The target was bacterial thioredoxin.

Target sequence: MSVPHLTTADYEQKVGDYKKVDKWTFKGERPCLVDFYTTWCVYCKNLNPILDDLKKEFAGKVDFYKVDLDKEPKLEEAYNIRTVPTLLLCRADGSYKQMLGTVSKLELKKIIEKELL

Starting nanobody (VHH), numbered sequentially along the chain: QVQLQESGGGLVQAGGSLRLSCAASGSISSDSVMGWYRQAPGKQRELVAVINSGAHGYADSVKGRFTISRDNAKNTVYLQMDSLRPEDTAVYYCNALVPSYPSRRYWGQGTQVTVSS

Modelled complex:
């Protein structure tokens, strides 16, 4: 199953209030990874199969989402996204980490295990 | 690093034409993805047109009326806007997606286009 896409409204329901990034309350039942991307981005396309694989491998432990910045500019602005792909690693305790999405599957798997589990 | 400067905006009668220019400075290459976005009052920013080295794309609302083109020697992208309508009134922003690792997004400051009925 491919990684589901979120609108800004979906993001507010499933992840958290993007308008309060300094005072953030995580809304998810479990840790999640959000991929911020654009359609015309070659490195974003290269990440897609990696995220599809990891979604399967972490099923029930980590939720995976994608956000198209060309359709969701409020999220781009709120997180000051300047590069794509950019990943947001949201922990269950309400903290999060933003990182560059140009990583190998093996490296990203290790990061997910370290930062989210 | 990359600076984008739009020009060519202004006031025009419905049915008229304008040509926007976006001059890029810094580390721009022919394999960068460049485009035009617009934001009308009270609306989200939307993609209007995009071009890379081999292809271009348009929003449905502007197909047949707007033409994107690129002069790599001048590092400049153009938007020829014909058959303008009041609904085209917006601030128009130039964008560049530079294929560094990861790809980096750059925005111009915008140029106002106003189409009077």
């Amino acid at each position: 199953m491919s990684v589901p896409h979120l609108t800004t409204a979906d993001y507010e329901q499933k992840v958290g209030d993007y308008k309060k990034v300094d005072k953030w309350t995580f809304k998810g039942e479990r840790p999640c990874l959000v991929d911020f991307y654009t359609t015309w981005c070659v490195y974003c396309k290269n990440l897609n199969p990696i995220l599809d694989d990891l979604k399967k491998e972490f099923a029930g432990k980590v939720d995976f989402y994608k956000v198209d910045l060309d359709k969701e500019p409020k999220l781009e602005e709120a997180y000051n996204i300047r590069t794509v792909p950019t990943l947001l690693l949201c922990r269950a305790d309400g903290s999060y980490k933003q990182m560059l999405g140009t990583v190998s599957k093996l490296e990203l798997k290790k990061i997910i295990e370290k930062e989210l589990l | 690093q990359v600076q984008l400067q739009e020009s060519g905006g202004g006031l025009v009668q419905a049915g008229g034409s304008l040509r926007l220019s976006c001059a890029a400075s810094g580390s721009i290459s022919s394999d960068s993805v460049m485009g035009w976005y617009r934001q009308a009052p009270g609306k989200q920013r939307e993609l209007v047109a995009v071009i890379n080295s081999g292809a271009h794309g348009y929003a449905d609302s502007v197909k047949g009326r707007f033409t994107i083109s690129r002069d790599n020697a001048k590092n400049t992208v153009y938007l020829q806007m014909d058959s303008l309508r009041p609904e085209d009134t917006a601030v128009y922003y130039c964008n560049a997606l530079v294929p560094s690792y990861p790809s980096r997004r750059y925005w111009g400051q915008g140029t106002q286009v106003t189409v009077s009925s």

All structures and changes in binding described here were predicted by computation, and none was confirmed by measurement.

## Design 1: S103R

The replacement S103R changed a serine in the binder's CDR3 loop whose backbone hydrogen-bonded to that of target Val84. It yielded a binder predicted to grip the target far less firmly than the starting parent sequence. No reliable bound structure emerged, perhaps because arginine was too bulky for a spot where the backbones met, and serine was kept.

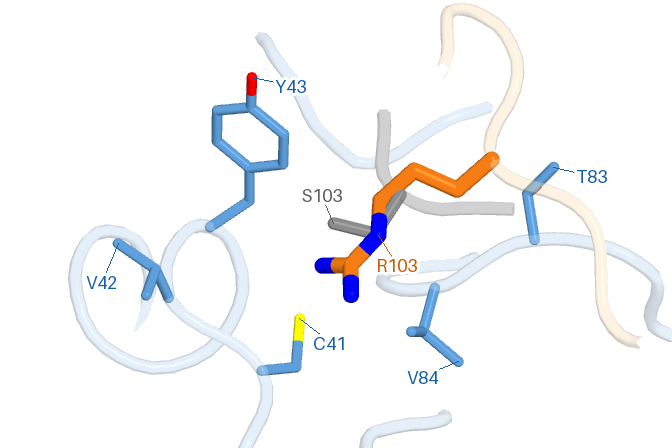
S103R, with the old side chain in gray, the new one in orange, and target Cys41, Val42, Tyr43, Thr83 and Val84 in blue. Each close-up shows one of several predicted models, with close polar atoms joined by dashes; a bond that most other predictions lack is treated as absent in the text.

## Design 2: S100G

S100G removed the side chain of a CDR3 serine that only grazed target Tyr43. Binding was expected to be about on par with that of the parent sequence. Glycine grazed the same tyrosine, suggesting that the serine side chain added little in this setting. The replacement was not carried forward.

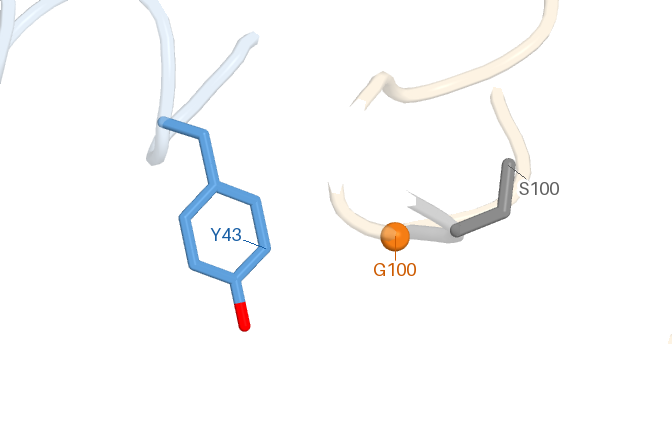
S100G beside target Tyr43.

## Design 3: G57T

G57T added a side chain in CDR2, where glycine had made no lasting contact with thioredoxin. In the prediction, this variant's engagement with the target intensified. Thr57 rested against target Trp40, a ring already contacted by binder Val33, Val50 and Asn52, and probably helped by covering more of it. This design became the parent sequence.

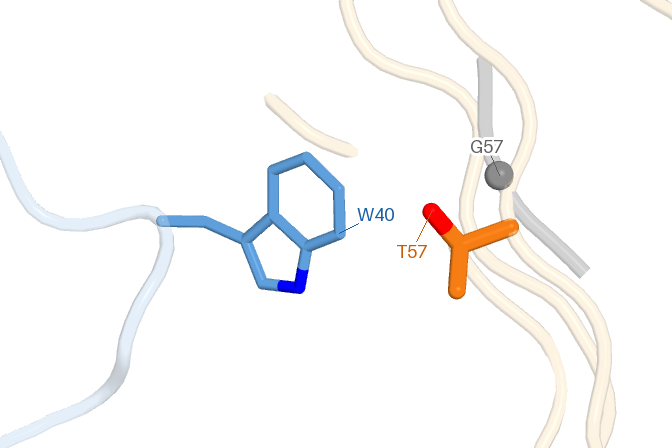
G57T beside target Trp40.

## Design 4: L97I

L97I exchanged the CDR3 leucine that lay against target Cys41 for its isomer. The replacement made predicted binding much weaker. The binder could not be placed with confidence, so no contacts explained the loss. Isoleucine branches closer to the backbone than leucine does, and that shape may have fitted poorly. The parent sequence stood.

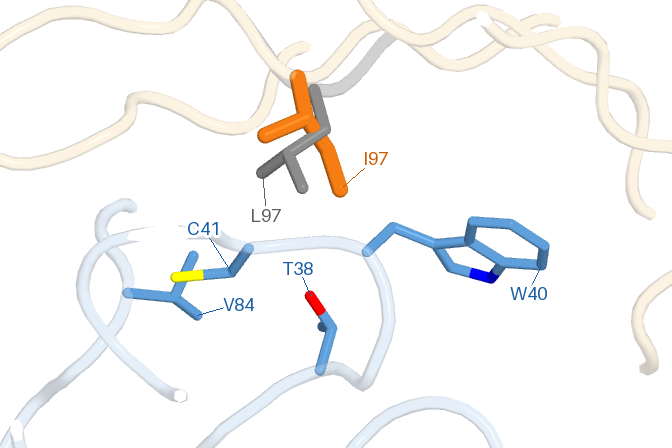
L97I among target Thr38, Trp40, Cys41 and Val84.

## Design 5: L97E

L97E put an acidic side chain in place of the same leucine next to target Cys41. On this prediction, binding became stronger. Glu97 hydrogen-bonded to target Thr38 and lay against target Val84. Binder Arg105 also gained contact with that valine, while binder Tyr101 lost a hydrogen bond to the backbone of target Thr102.

Glutamate, like leucine, is unbranched at its first side-chain carbon, so it plausibly fitted the space while offering the threonine hydroxyl a partner. The parent sequence now carried G57T and L97E.

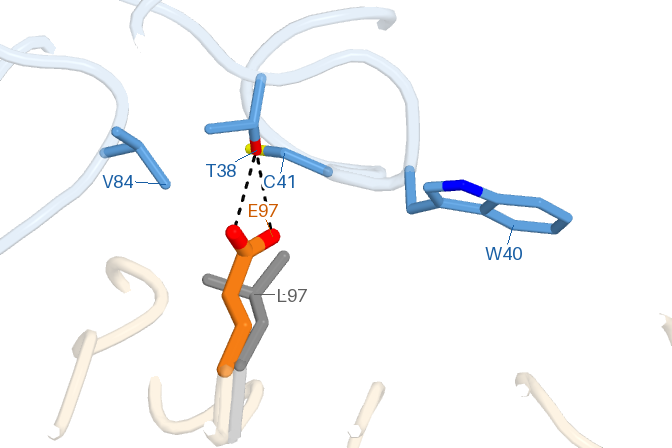
L97E among target Thr38, Trp40, Cys41 and Val84.

## Design 6: T57Q, P102G and S103R

This design combined T57Q, P102G and S103R. In the parent sequence, Thr57 now only brushed target Trp40, Pro102 sat against target Thr83, Leu100 and Thr102, and Ser103 paired with the backbone of target Val84. With these replacements, the modelled association seemed to deteriorate sharply. No dependable complex was obtained. S103R had been damaging alone and might have sufficed here, though the effects could not be separated. None was kept.

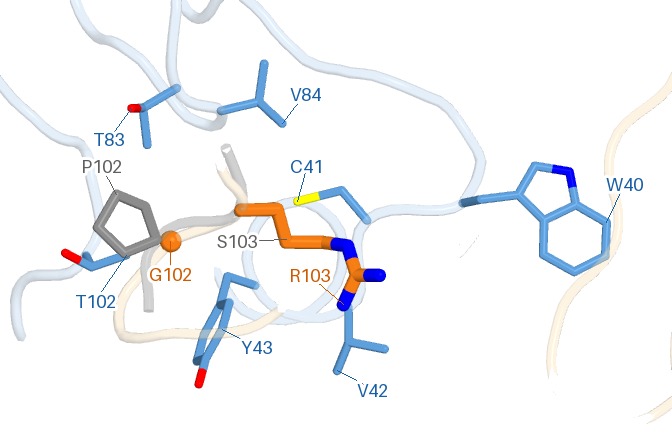
S103R and P102G, with target residues including Tyr43, Thr83, Val84 and Thr102.

## Design 7: G54R, T57G and E97L

G54R changed a CDR2 glycine with no persistent target contact, T57G removed the threonine skimming target Trp40, and E97L removed the glutamate touching target Thr38 and Val84. Together they yielded a binder predicted to hold the target much less firmly than the parent sequence, which was retained.

Arg54 found no stable partner, and Gly57 skimmed the tryptophan. Leu97 contacted target Cys41 and Val84 without the bond to Thr38. Binder Arg105 lost its contact with target Val84, while binder Tyr101 regained its bond to target Thr102. Undoing both earlier gains probably explained the decline, although a cost from Arg54 could not be excluded.

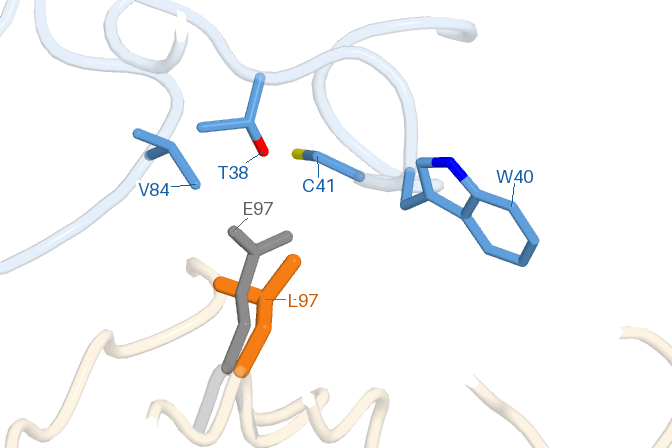
E97L among target Thr38, Trp40, Cys41 and Val84.

## Design 8: R105E

R105E reversed a charge in CDR3. Arg105 had formed salt bridges with target Asp70 and Glu76, touched target Thr38 and Val84, and shared a backbone hydrogen bond with target Arg82. For this variant, binding was expected to be far weaker than that of the parent sequence. Its position on the target was uncertain, but a carboxylate facing acidic residues would likely turn attraction into repulsion. Arginine stayed.

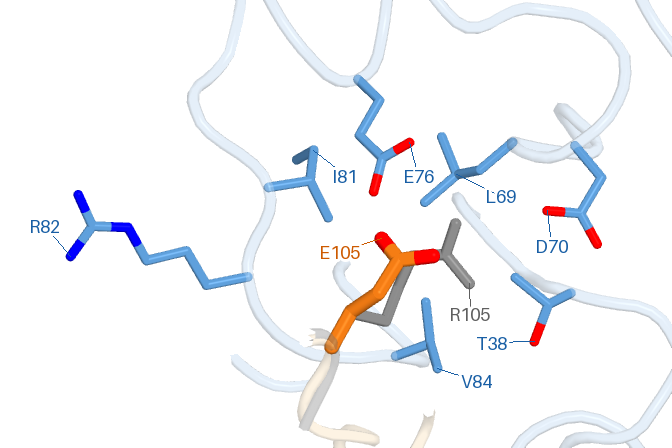
R105E laid onto the parent's pose, with target residues including Asp70, Glu76 and Arg82.

## Design 9: V50E, T57I and P99L

V50E and T57I changed binder residues that touched target Trp40, the valine closely and the threonine lightly. P99L replaced a proline that lay against target Tyr43 and hydrogen-bonded to it through its own backbone. Predicted engagement faded markedly, and no trustworthy bound arrangement was found. A charge beside the tryptophan or the loss of proline's rigidity could have been responsible, but no replacement was isolated. All were dropped.

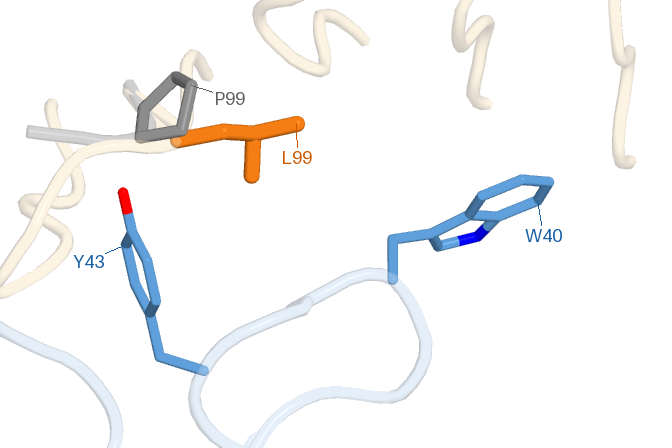
P99L laid onto the parent's pose, with target Trp40 and Tyr43.

## Design 10: V33E, N52F and S100A

V33E in CDR1 and N52F in CDR2 altered residues resting on target Trp40, while S100A trimmed the serine that grazed target Tyr43. The combination made computed binding much weaker, leaving no reliable structure to inspect. The pocket around the tryptophan may have tolerated added charge or bulk poorly, though the cause remained unresolved. The parent sequence was unchanged.

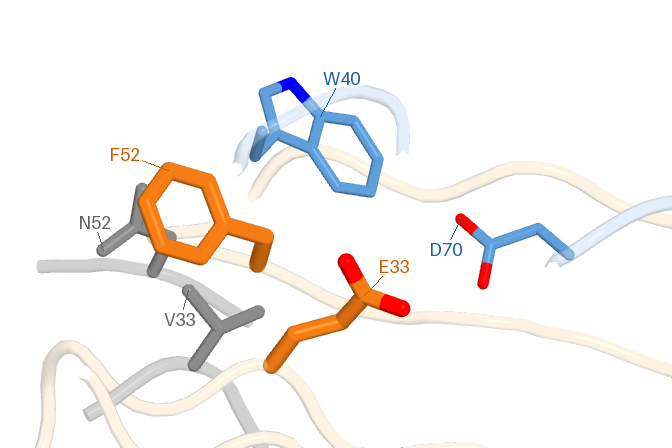
V33E and N52F, with target Trp40 and Asp70.

## Design 11: S103A

S103A removed only the hydroxyl from the serine whose backbone paired with target Val84. On this prediction, binding became far weaker. Ala103 kept the backbone bond, but binder Pro99 lost its hydrogen bond to target Tyr43, and binder Tyr101 gained one to the backbone of target Thr102.

These shifts did not readily explain so large a loss. Since arginine had also fared badly, the loop may have needed a residue both small and polar here. Serine was retained.

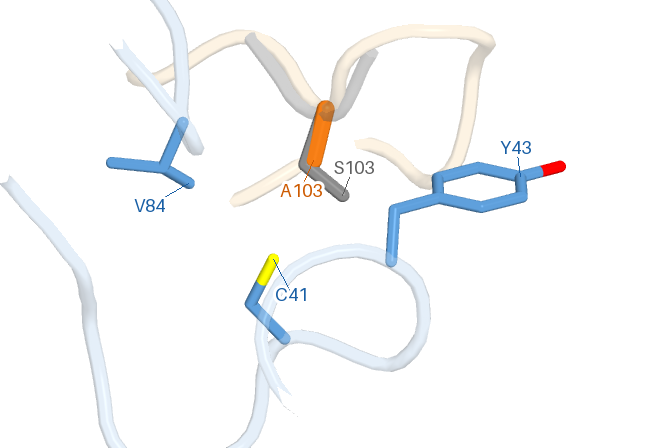
S103A near target Cys41, Tyr43 and Val84.

## Design 12: S100G

S100G was tried again, now alongside Thr57 and Glu97, with the serine still only brushing target Tyr43. This time the modelled association seemed to deteriorate, and the replacement was set aside.

Gly100 had no lasting target contact, and the binder's framework contacts shifted. Tyr37 no longer rested on target Asp70, Gln44 lost its bond to the backbone of target Lys71, and Arg45 lost its salt bridge with target Glu76. New contacts from binder Gln44, Glu97 and Tyr101 to target Lys74, Thr38 and Thr102, respectively, apparently did not compensate. The effect of glycine thus seemed to depend on the surrounding sequence.

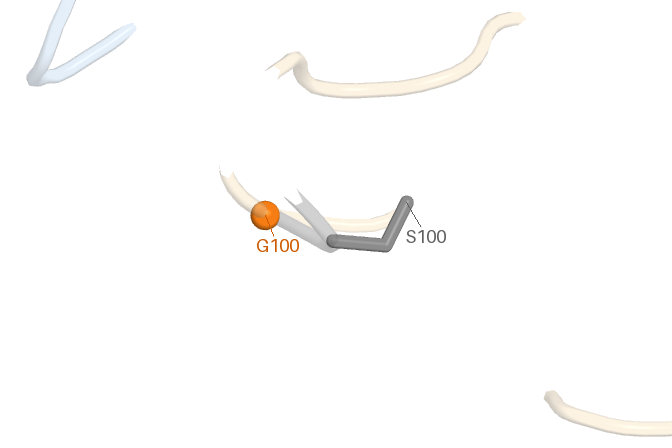
S100G, with no target residue near enough to be drawn.

## Design 13: Y101H

Y101H placed a smaller ring where the binder's tyrosine had leaned on target Tyr43 and Thr102. It yielded a binder predicted to grip about as firmly as the parent sequence. His101 kept both contacts, and its backbone hydrogen-bonded to target Tyr43. Either ring appeared adequate, and the replacement was not adopted.

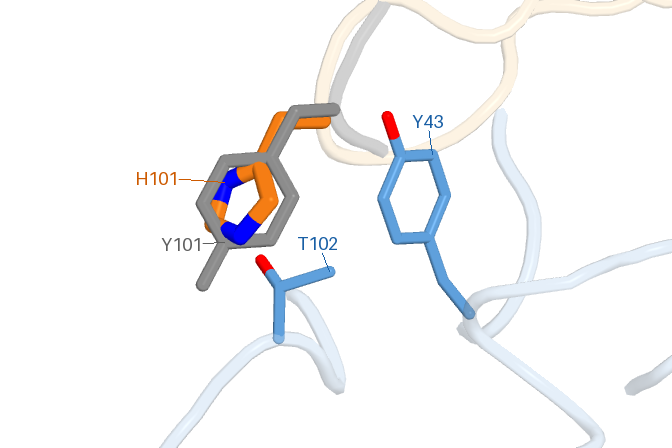
Y101H beside target Tyr43 and Thr102.

## Design 14: S100G, Y101F and R105Y

S100G changed the serine grazing target Tyr43, Y101F the ring against target Tyr43 and Thr102, and R105Y the arginine bridging target Asp70 and Glu76. Binding was expected to be far weaker than that of the parent sequence, which stayed in place. The complex could not be modelled reliably. Loss of the salt bridges was a plausible cause, consistent with R105E, although the other replacements may have contributed.

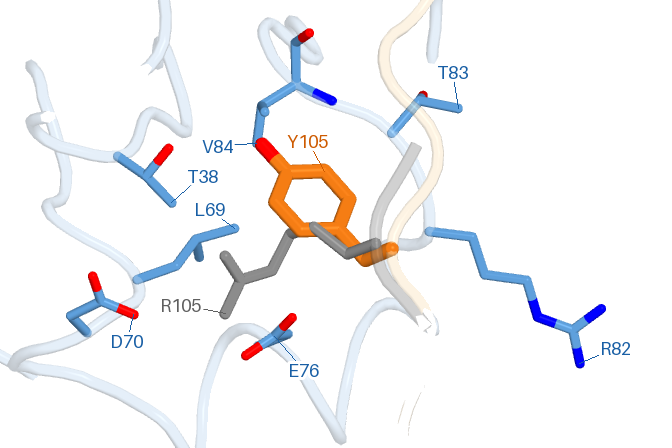
R105Y laid onto the parent's pose, with target residues including Asp70, Glu76 and Arg82.

## Design 15: S100G, Y101H and P102G

S100G, Y101H and P102G changed consecutive CDR3 residues. Ser100 had brushed target Tyr43, Tyr101 had rested on target Tyr43 and Thr102, and Pro102 on target Thr83, Leu100 and Thr102. The variant's predicted engagement intensified.

The backbone of Gly100 now hydrogen-bonded to target Tyr43, in place of the bond from binder Pro99. His101 and Gly102 touched the target only lightly, and binder Glu97 shifted its packing from target Val84 to Thr38. On the same parent sequence, S100G alone had hurt and Y101H had been neutral, while P102G was never tried alone. The glycines may together have let the loop settle into a more favorable shape. All three replacements entered the parent sequence.

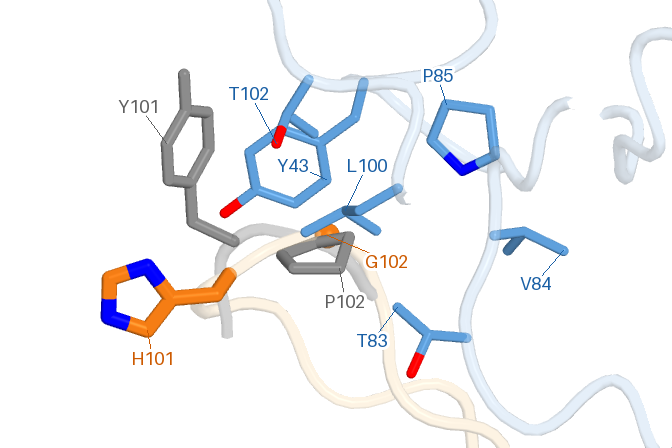
P102G and Y101H, with target residues including Tyr43, Thr83, Leu100 and Thr102.

## Design 16: G102M

G102M put a long hydrophobic side chain where glycine had skimmed target Tyr43, Thr83, Val84, Leu100 and Thr102. It made predicted binding much weaker. Met102 settled against target Thr83 and Leu100, and binder Leu47 reached target Asp70. However, binder Gln44 lost its bond to the backbone of target Lys71, and binder Pro99 came away from target Tyr43. The added bulk probably gained local contact at the expense of the overall fit, and glycine was kept.

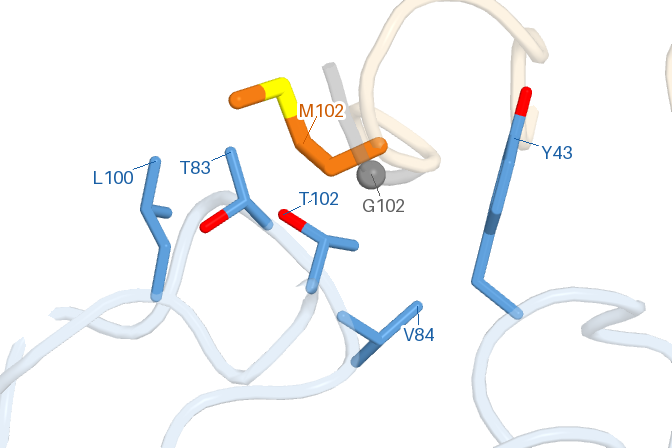
G102M among target Tyr43, Thr83, Val84, Leu100 and Thr102.

## The final design and the target's preferences

Design 15 was the best overall. It carried G57T, L97E, S100G, Y101H and P102G, and was predicted to bind far better than the starting nanobody.

Final sequence: QVQLQESGGGLVQAGGSLRLSCAASGSISSDSVMGWYRQAPGKQRELVAVINSGAHTYADSVKGRFTISRDNAKNTVYLQMDSLRPEDTAVYYCNAEVPGHGSRRYWGQGTQVTVSS

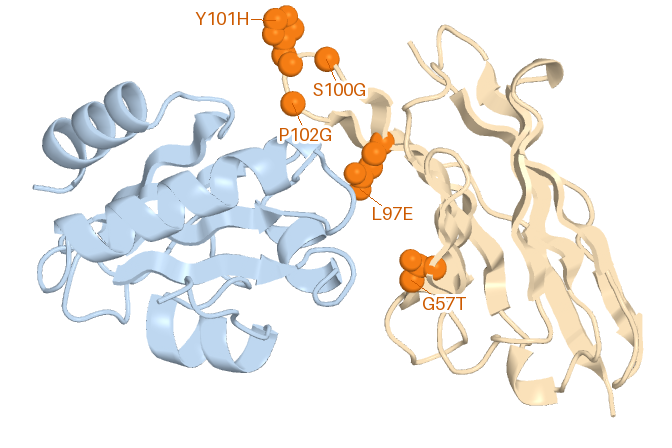
The final complex, with the target in pale blue, the binder in pale orange and the side chains that differ from the start as orange spheres.

The predictions favored a binder that surrounded target Trp40 with modest, uncharged side chains: Val33, Val50, Asn52 and Ala55. Threonine at binder position 57 helped when introduced, although its contact later became marginal. Target Asp70 and Glu76 called for positive charge and hydrogen-bond donors, supplied by binder Arg105 and framework Tyr37 and Arg45, while framework Gln44 held target Lys71 and Pro73.

Within CDR3, the predictions favored glutamate at 97 to bond with target Thr38, and serine at 103, where the backbone paired with target Val84. Between them, Pro99 rested on target Tyr43, and Gly100, Gly102 and the intervening His101 were favored as a set.

They disfavored isoleucine at binder position 97, methionine at 102, arginine or alanine at 103, and loss of the positive charge at 105. Acidic residues beside target Trp40 also looked risky, though they were tried only in combinations.